# Substitutions in a minibinder against a Bacteroidota NAD(P)-binding protein

The target was an NAD(P)-binding domain-containing protein from Bacteroidota.

Target sequence: MKNIKKVAVLGGGGRTGNYLVNQLLKEGFSIKLLLRNPESFSIQSSQIEIIKGDALELKSIQSLLKDCDAVLSTIGQRKDEPLVASAATQNILQVMSNYGIERYLLLAGLNIDTPFDKKSEKTQMATDWMKANFSIIQEDRQKAYDLLVESDINWTQVRVPFIEFTDLSSEIVVNVEDCLGDKISAIAIAQFMIREMTESKFSQQSPFISAV

Starting binder sequence: SEEQEAKNKRVYKKNAKSIKDFAKEKGTSKEAANIFLNPLELAYEKGELYEFLFGDDEDKNSSSF

All structures and outcomes here were computed, with each verdict resting on a predicted interface and none on a laboratory measurement.

## The C-terminal loop and the edges of helices 1 and 2

The first mutant carried Ser64→Gln in the binder's C-terminal loop, where serine only grazed the target's Lys79. Predicted binding stayed about level with that of the parent, the best design so far, which was therefore retained. In a shifted pose, Gln64 lay against target Phe162 and Ile163 and hydrogen-bonded to the Ile163 backbone. Losses elsewhere, including a backbone hydrogen bond between binder Phe54 and target Gln77, may have offset these gains.

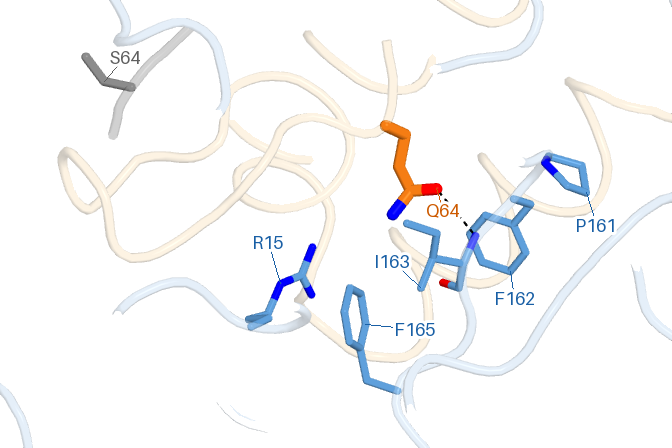
Ser64→Gln near target Phe162 and Ile163, with the old binder laid onto the new pose, the old side chain in gray, the new one in orange and target residues in blue. Throughout, dashed lines are the polar contacts of just the one model drawn; some don't hold up in repeat predictions, and the text doesn't count them.

Phe22→Val, in binder helix 1, replaced a ring that rested on Asp128, Trp129 and Ala132 of a target helix. This mutant was predicted to bind more weakly and was set aside. It could not be placed reliably on the target, but a short, branched valine probably cannot cover the surface that the ring did.

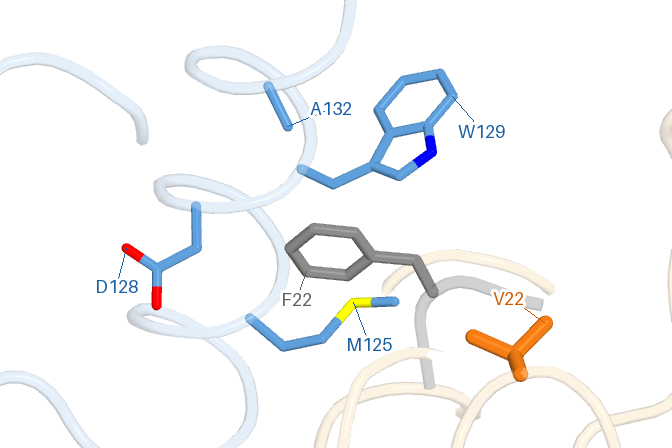
Phe22→Val laid onto the parent's pose, beside target Met125, Asp128, Trp129 and Ala132.

In binder helix 2, Ile35→Met altered a side chain touching the target's Lys122 and Asp182. Modelled binding hardly moved, and the parent stayed. Methionine kept only the Lys122 contact, which suggests that a precise fit matters little beside these charged residues.

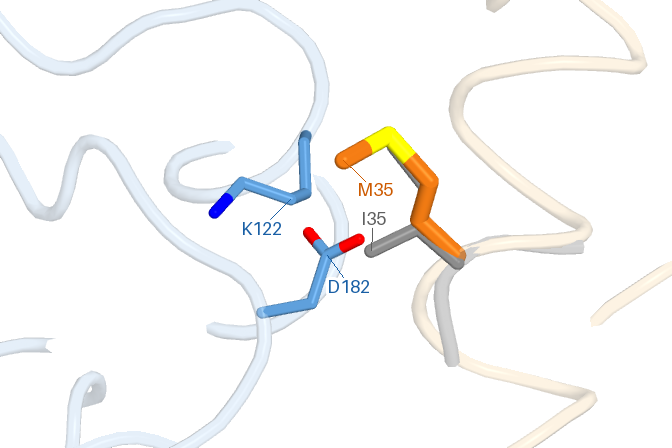
Ile35→Met with target Lys122 and Asp182.

Asp56→Lys reversed a charge in the binder's C-terminal loop. The aspartate had nestled against target Gly14 and Arg15 and hydrogen-bonded to the backbone of Arg15 and Thr16, while its own backbone paired with target Gly76. The prediction was for weaker binding, so aspartate remained. No trustworthy pose emerged. A carboxylate can accept hydrogen bonds from backbone NH groups, and the longer, positive lysine presumably could not take over that role.

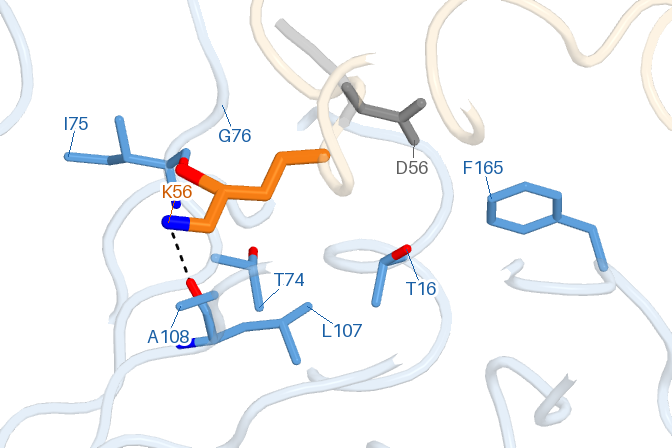
Asp56→Lys with target residues including Thr16, Thr74, Ile75 and Gly76.

## The face of helix 2

Pro39→Ala changed a residue of binder helix 2 that sat against the target's Phe162. The mutant was predicted to bind far more tightly and became the parent. Ala39 itself scarcely reached Phe162, but binder Leu42 now met that ring, binder Glu48 lay against target Phe165, and binder Glu51 formed a salt bridge with target Arg15.

Proline lacks the backbone NH that a regular helix uses, so alanine may have let the helix and its neighbours settle more favorably. The Leu42 contact alone is an unlikely explanation, since it had also appeared with Ser64→Gln and Ile35→Met.

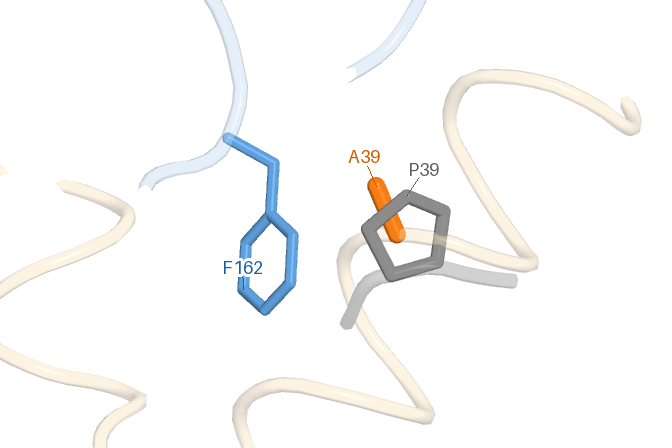
Pro39→Ala beside target Phe162.

One turn away in the new parent, Phe36→Ile exchanged a ring that touched target Met125, Ala126 and Trp129. Computed binding was much the same, and the substitution was not kept. Isoleucine lost Trp129 but held the other two residues, so a smaller hydrophobic side chain appeared sufficient here.

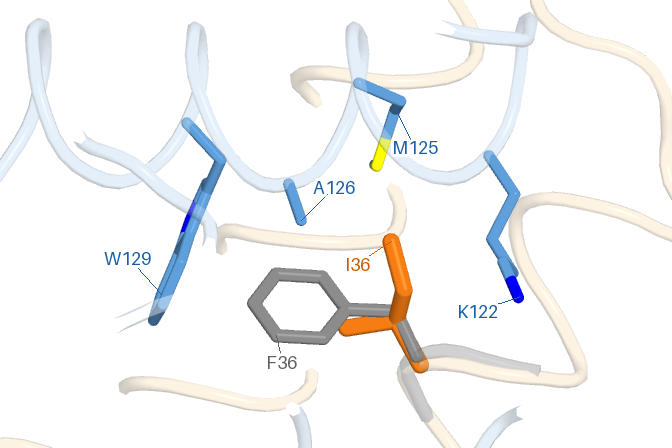
Phe36→Ile with target Lys122, Met125, Ala126 and Trp129.

Leu42→Val shortened the binder side chain that had come to lean on target Phe162. It made no appreciable difference to predicted affinity, leaving the parent in place. Valine still reached the ring, which probably explains the tolerance.

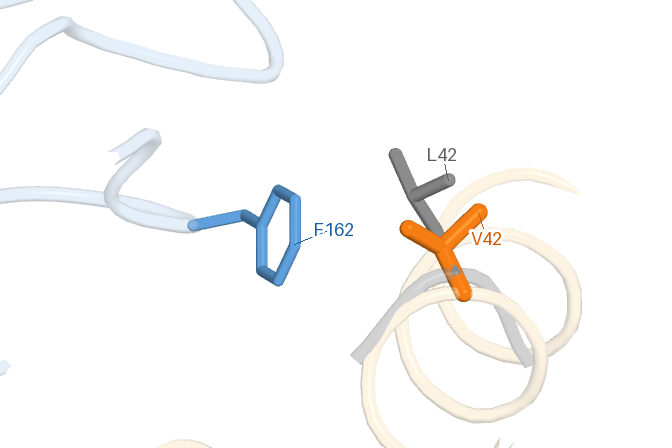
Leu42→Val next to target Phe162.

## Around the target's Arg36, Gln77 and Phe162

In the binder's C-terminal loop, Glu58→Trp put a large aromatic group where glutamate had lain against target Arg36 and formed a salt bridge with it. The mutant was predicted to bind about as well as the parent and was not carried forward. Tryptophan rested on target Arg78 instead, while binder Phe54 lost its packing against target Gln77. Either the new contact compensated, or the salt bridge had contributed little.

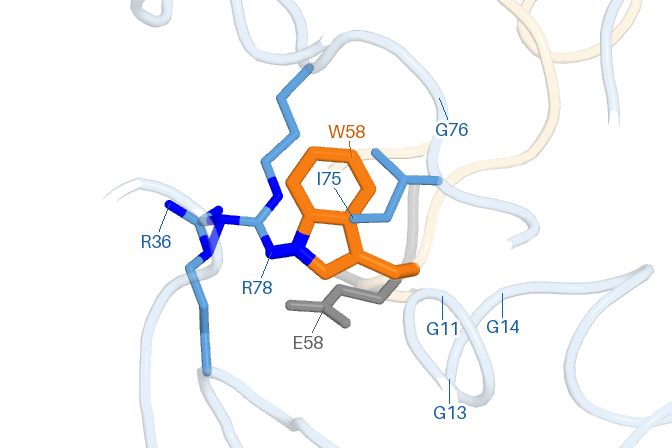
Glu58→Trp among target residues including Gly13, Arg36, Ile75 and Arg78.

Leu42→Ile moved the branch point of the binder side chain facing target Phe162. Expected binding was essentially unchanged, and leucine stayed. Like valine, isoleucine maintained the contact, suggesting that this position accepts several aliphatic shapes.

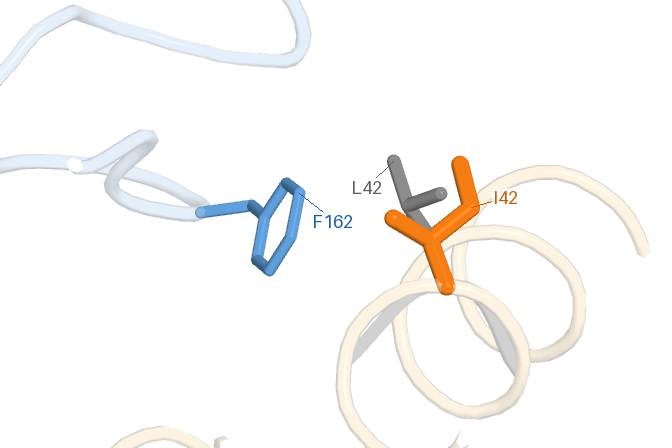
Leu42→Ile next to target Phe162.

Phe54→Val, in binder helix 3, replaced a ring lying against target Gln77, Phe134 and Ile137. The residue's backbone also hydrogen-bonded to target Gln77 and Arg141. Predicted affinity remained close to the parent's, so phenylalanine was retained. Valine gave up Ile137 and the hydrogen bond to Gln77, yet still touched Gln77 and Phe134 and kept the bond to Arg141. Apparently enough nonpolar contact survived.

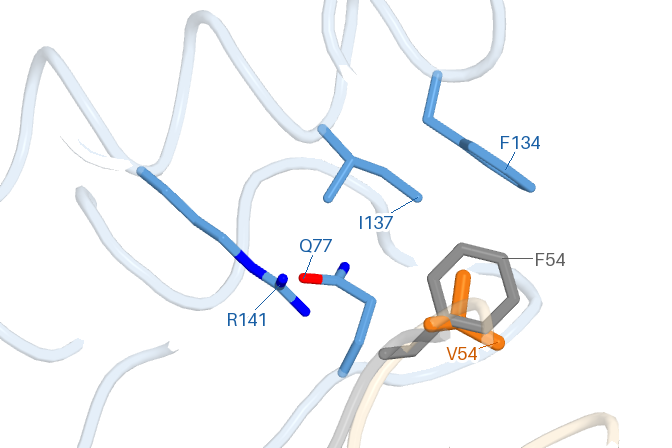
Phe54→Val with target Gln77, Phe134, Ile137 and Arg141.

Ala43→Tyr introduced an aromatic ring in binder helix 2, where a methyl group had met target Phe162. This mutant was predicted to bind far more weakly and was dropped. Without a dependable pose the cause is uncertain, but the helix may lie too close to Phe162 to leave room for tyrosine.

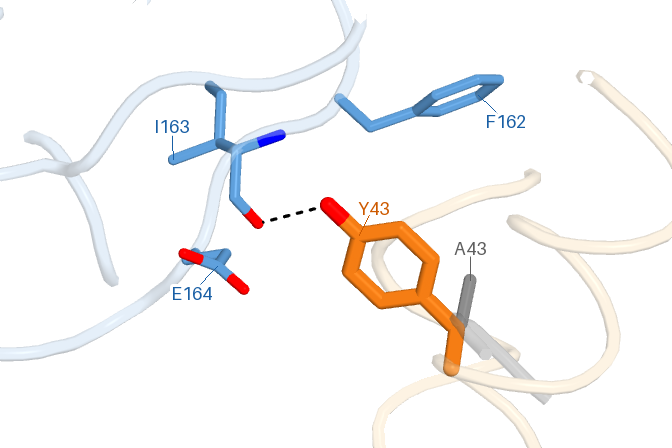
Ala43→Tyr beside target Phe162, Ile163 and Glu164.

Asp57→Pro replaced a binder loop residue that formed a salt bridge with target Arg36. Tighter binding was predicted, and this mutant, which also carried Ala39, became the parent. Proline only brushed target Gly14, Gly76 and Gln77, and binder Phe54 lost its packing against Gln77, so the contacts do not explain the gain. One possibility is that proline's restricted backbone held the loop in a shape suited to the site.

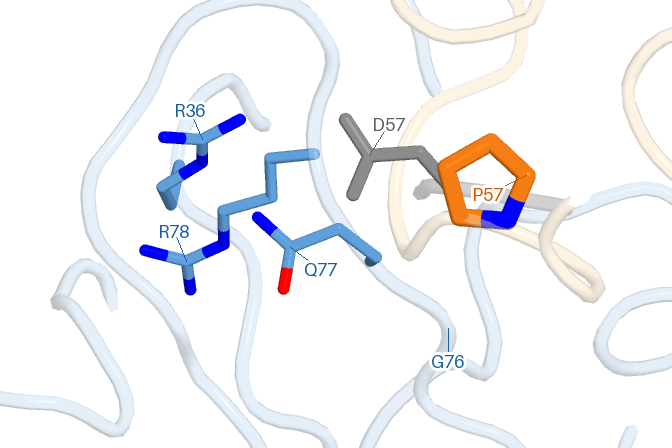
Asp57→Pro with target Arg36, Gly76, Gln77 and Arg78.

Glu58→Asp shortened the neighbouring binder residue. In this parent, glutamate lay against target Arg36, formed salt bridges with Arg36 and Arg78, and shared a backbone hydrogen bond with Gly14. The two designs were comparable in predicted binding, and glutamate stayed. Aspartate preserved both salt bridges and touched target Ile75, but lost the Gly14 bond. Since tryptophan had also been tolerated, the identity of this side chain seemed to matter little.

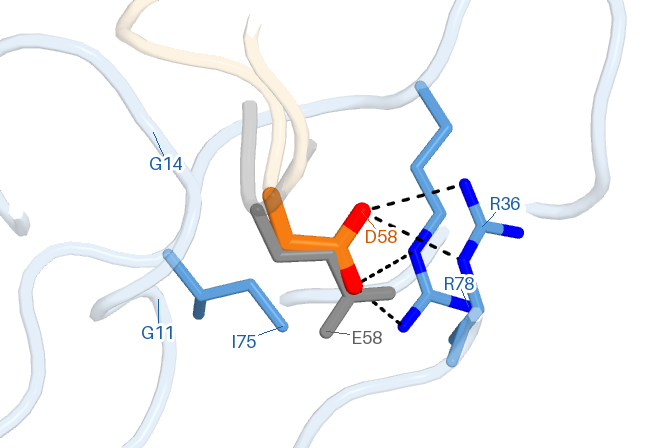
Glu58→Asp with target Gly11, Gly14, Arg36, Ile75 and Arg78.

## Around the target's Trp129 and Phe134

In binder helix 1, Asn15→Leu exchanged a polar amide resting on target Trp129 for a hydrocarbon of similar size. The mutant was predicted to bind more tightly and took over as parent. Leucine touched both Trp129 and Phe134 of the target, although binder Glu51 no longer lay closely against target Arg15. A nonpolar side chain probably suits these aromatic rings better than an amide, which must shed water to approach them. Leucine's greater preference for helices may also have helped.

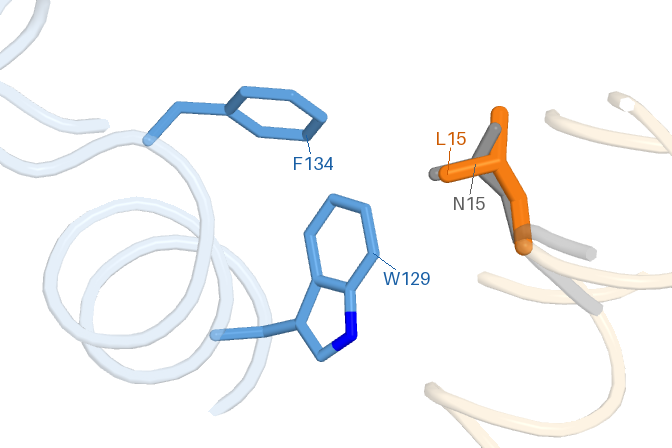
Asn15→Leu beside target Trp129 and Phe134.

Phe54→Gln placed an amide in binder helix 3, where the ring now contacted target Met130, Phe134 and Ile137 and the backbone bonded to Gln77 and Arg141. Modelled binding became much weaker, and the parent was kept. Gln54 retained only the backbone hydrogen bond to Gln77, and contacts changed elsewhere, with binder Leu53 reaching target Phe134 and binder Ile19 leaving target Met125. Valine had been tolerated here in an earlier parent, so the likely problem was the loss of hydrophobic character more than the loss of the ring.

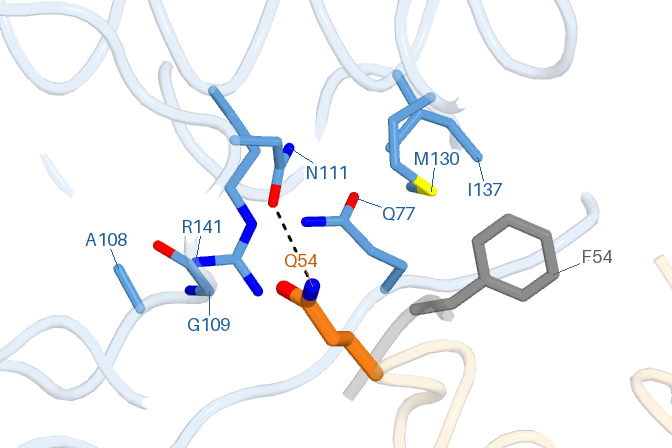
Phe54→Gln among target residues including Gln77, Met130, Ile137 and Arg141.

## The whole interface

The best design combined Asn15→Leu, Pro39→Ala and Asp57→Pro, and was predicted to bind far more tightly than the starting binder.

Its sequence was: SEEQEAKNKRVYKKLAKSIKDFAKEKGTSKEAANIFLNALELAYEKGELYEFLFGDPEDKNSSSF

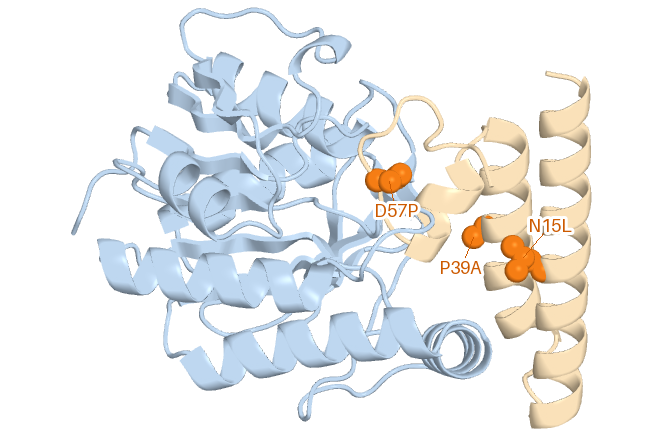
The whole final complex, with the target in pale blue, the binder in pale orange and the side chains that differ from the start as orange spheres.

The predictions favored nonpolar cover over the target surface running from Met125 through Trp129 to Phe134 and Ile137. Binder Leu15, Ile19, Phe22, Phe36, Leu53 and Phe54 supplied it. Position 22 preferred its ring to valine, whereas positions 36 and 54 accepted smaller hydrophobic residues. Polar amides were less suitable at 15 and especially at 54.

Against target Phe162, the favored binder had alanine at 39, a small residue at 43 and an aliphatic one at 42. Proline at 39 and tyrosine at 43 were the choices to avoid.

Beside the target's glycine-rich loop, the predictions favored binder Asp56, which hydrogen-bonded to the target backbone, followed by proline at 57. Lysine was unfavorable at 56, while the substitutions tried at binder positions 35, 58 and 64 left predicted binding about the same.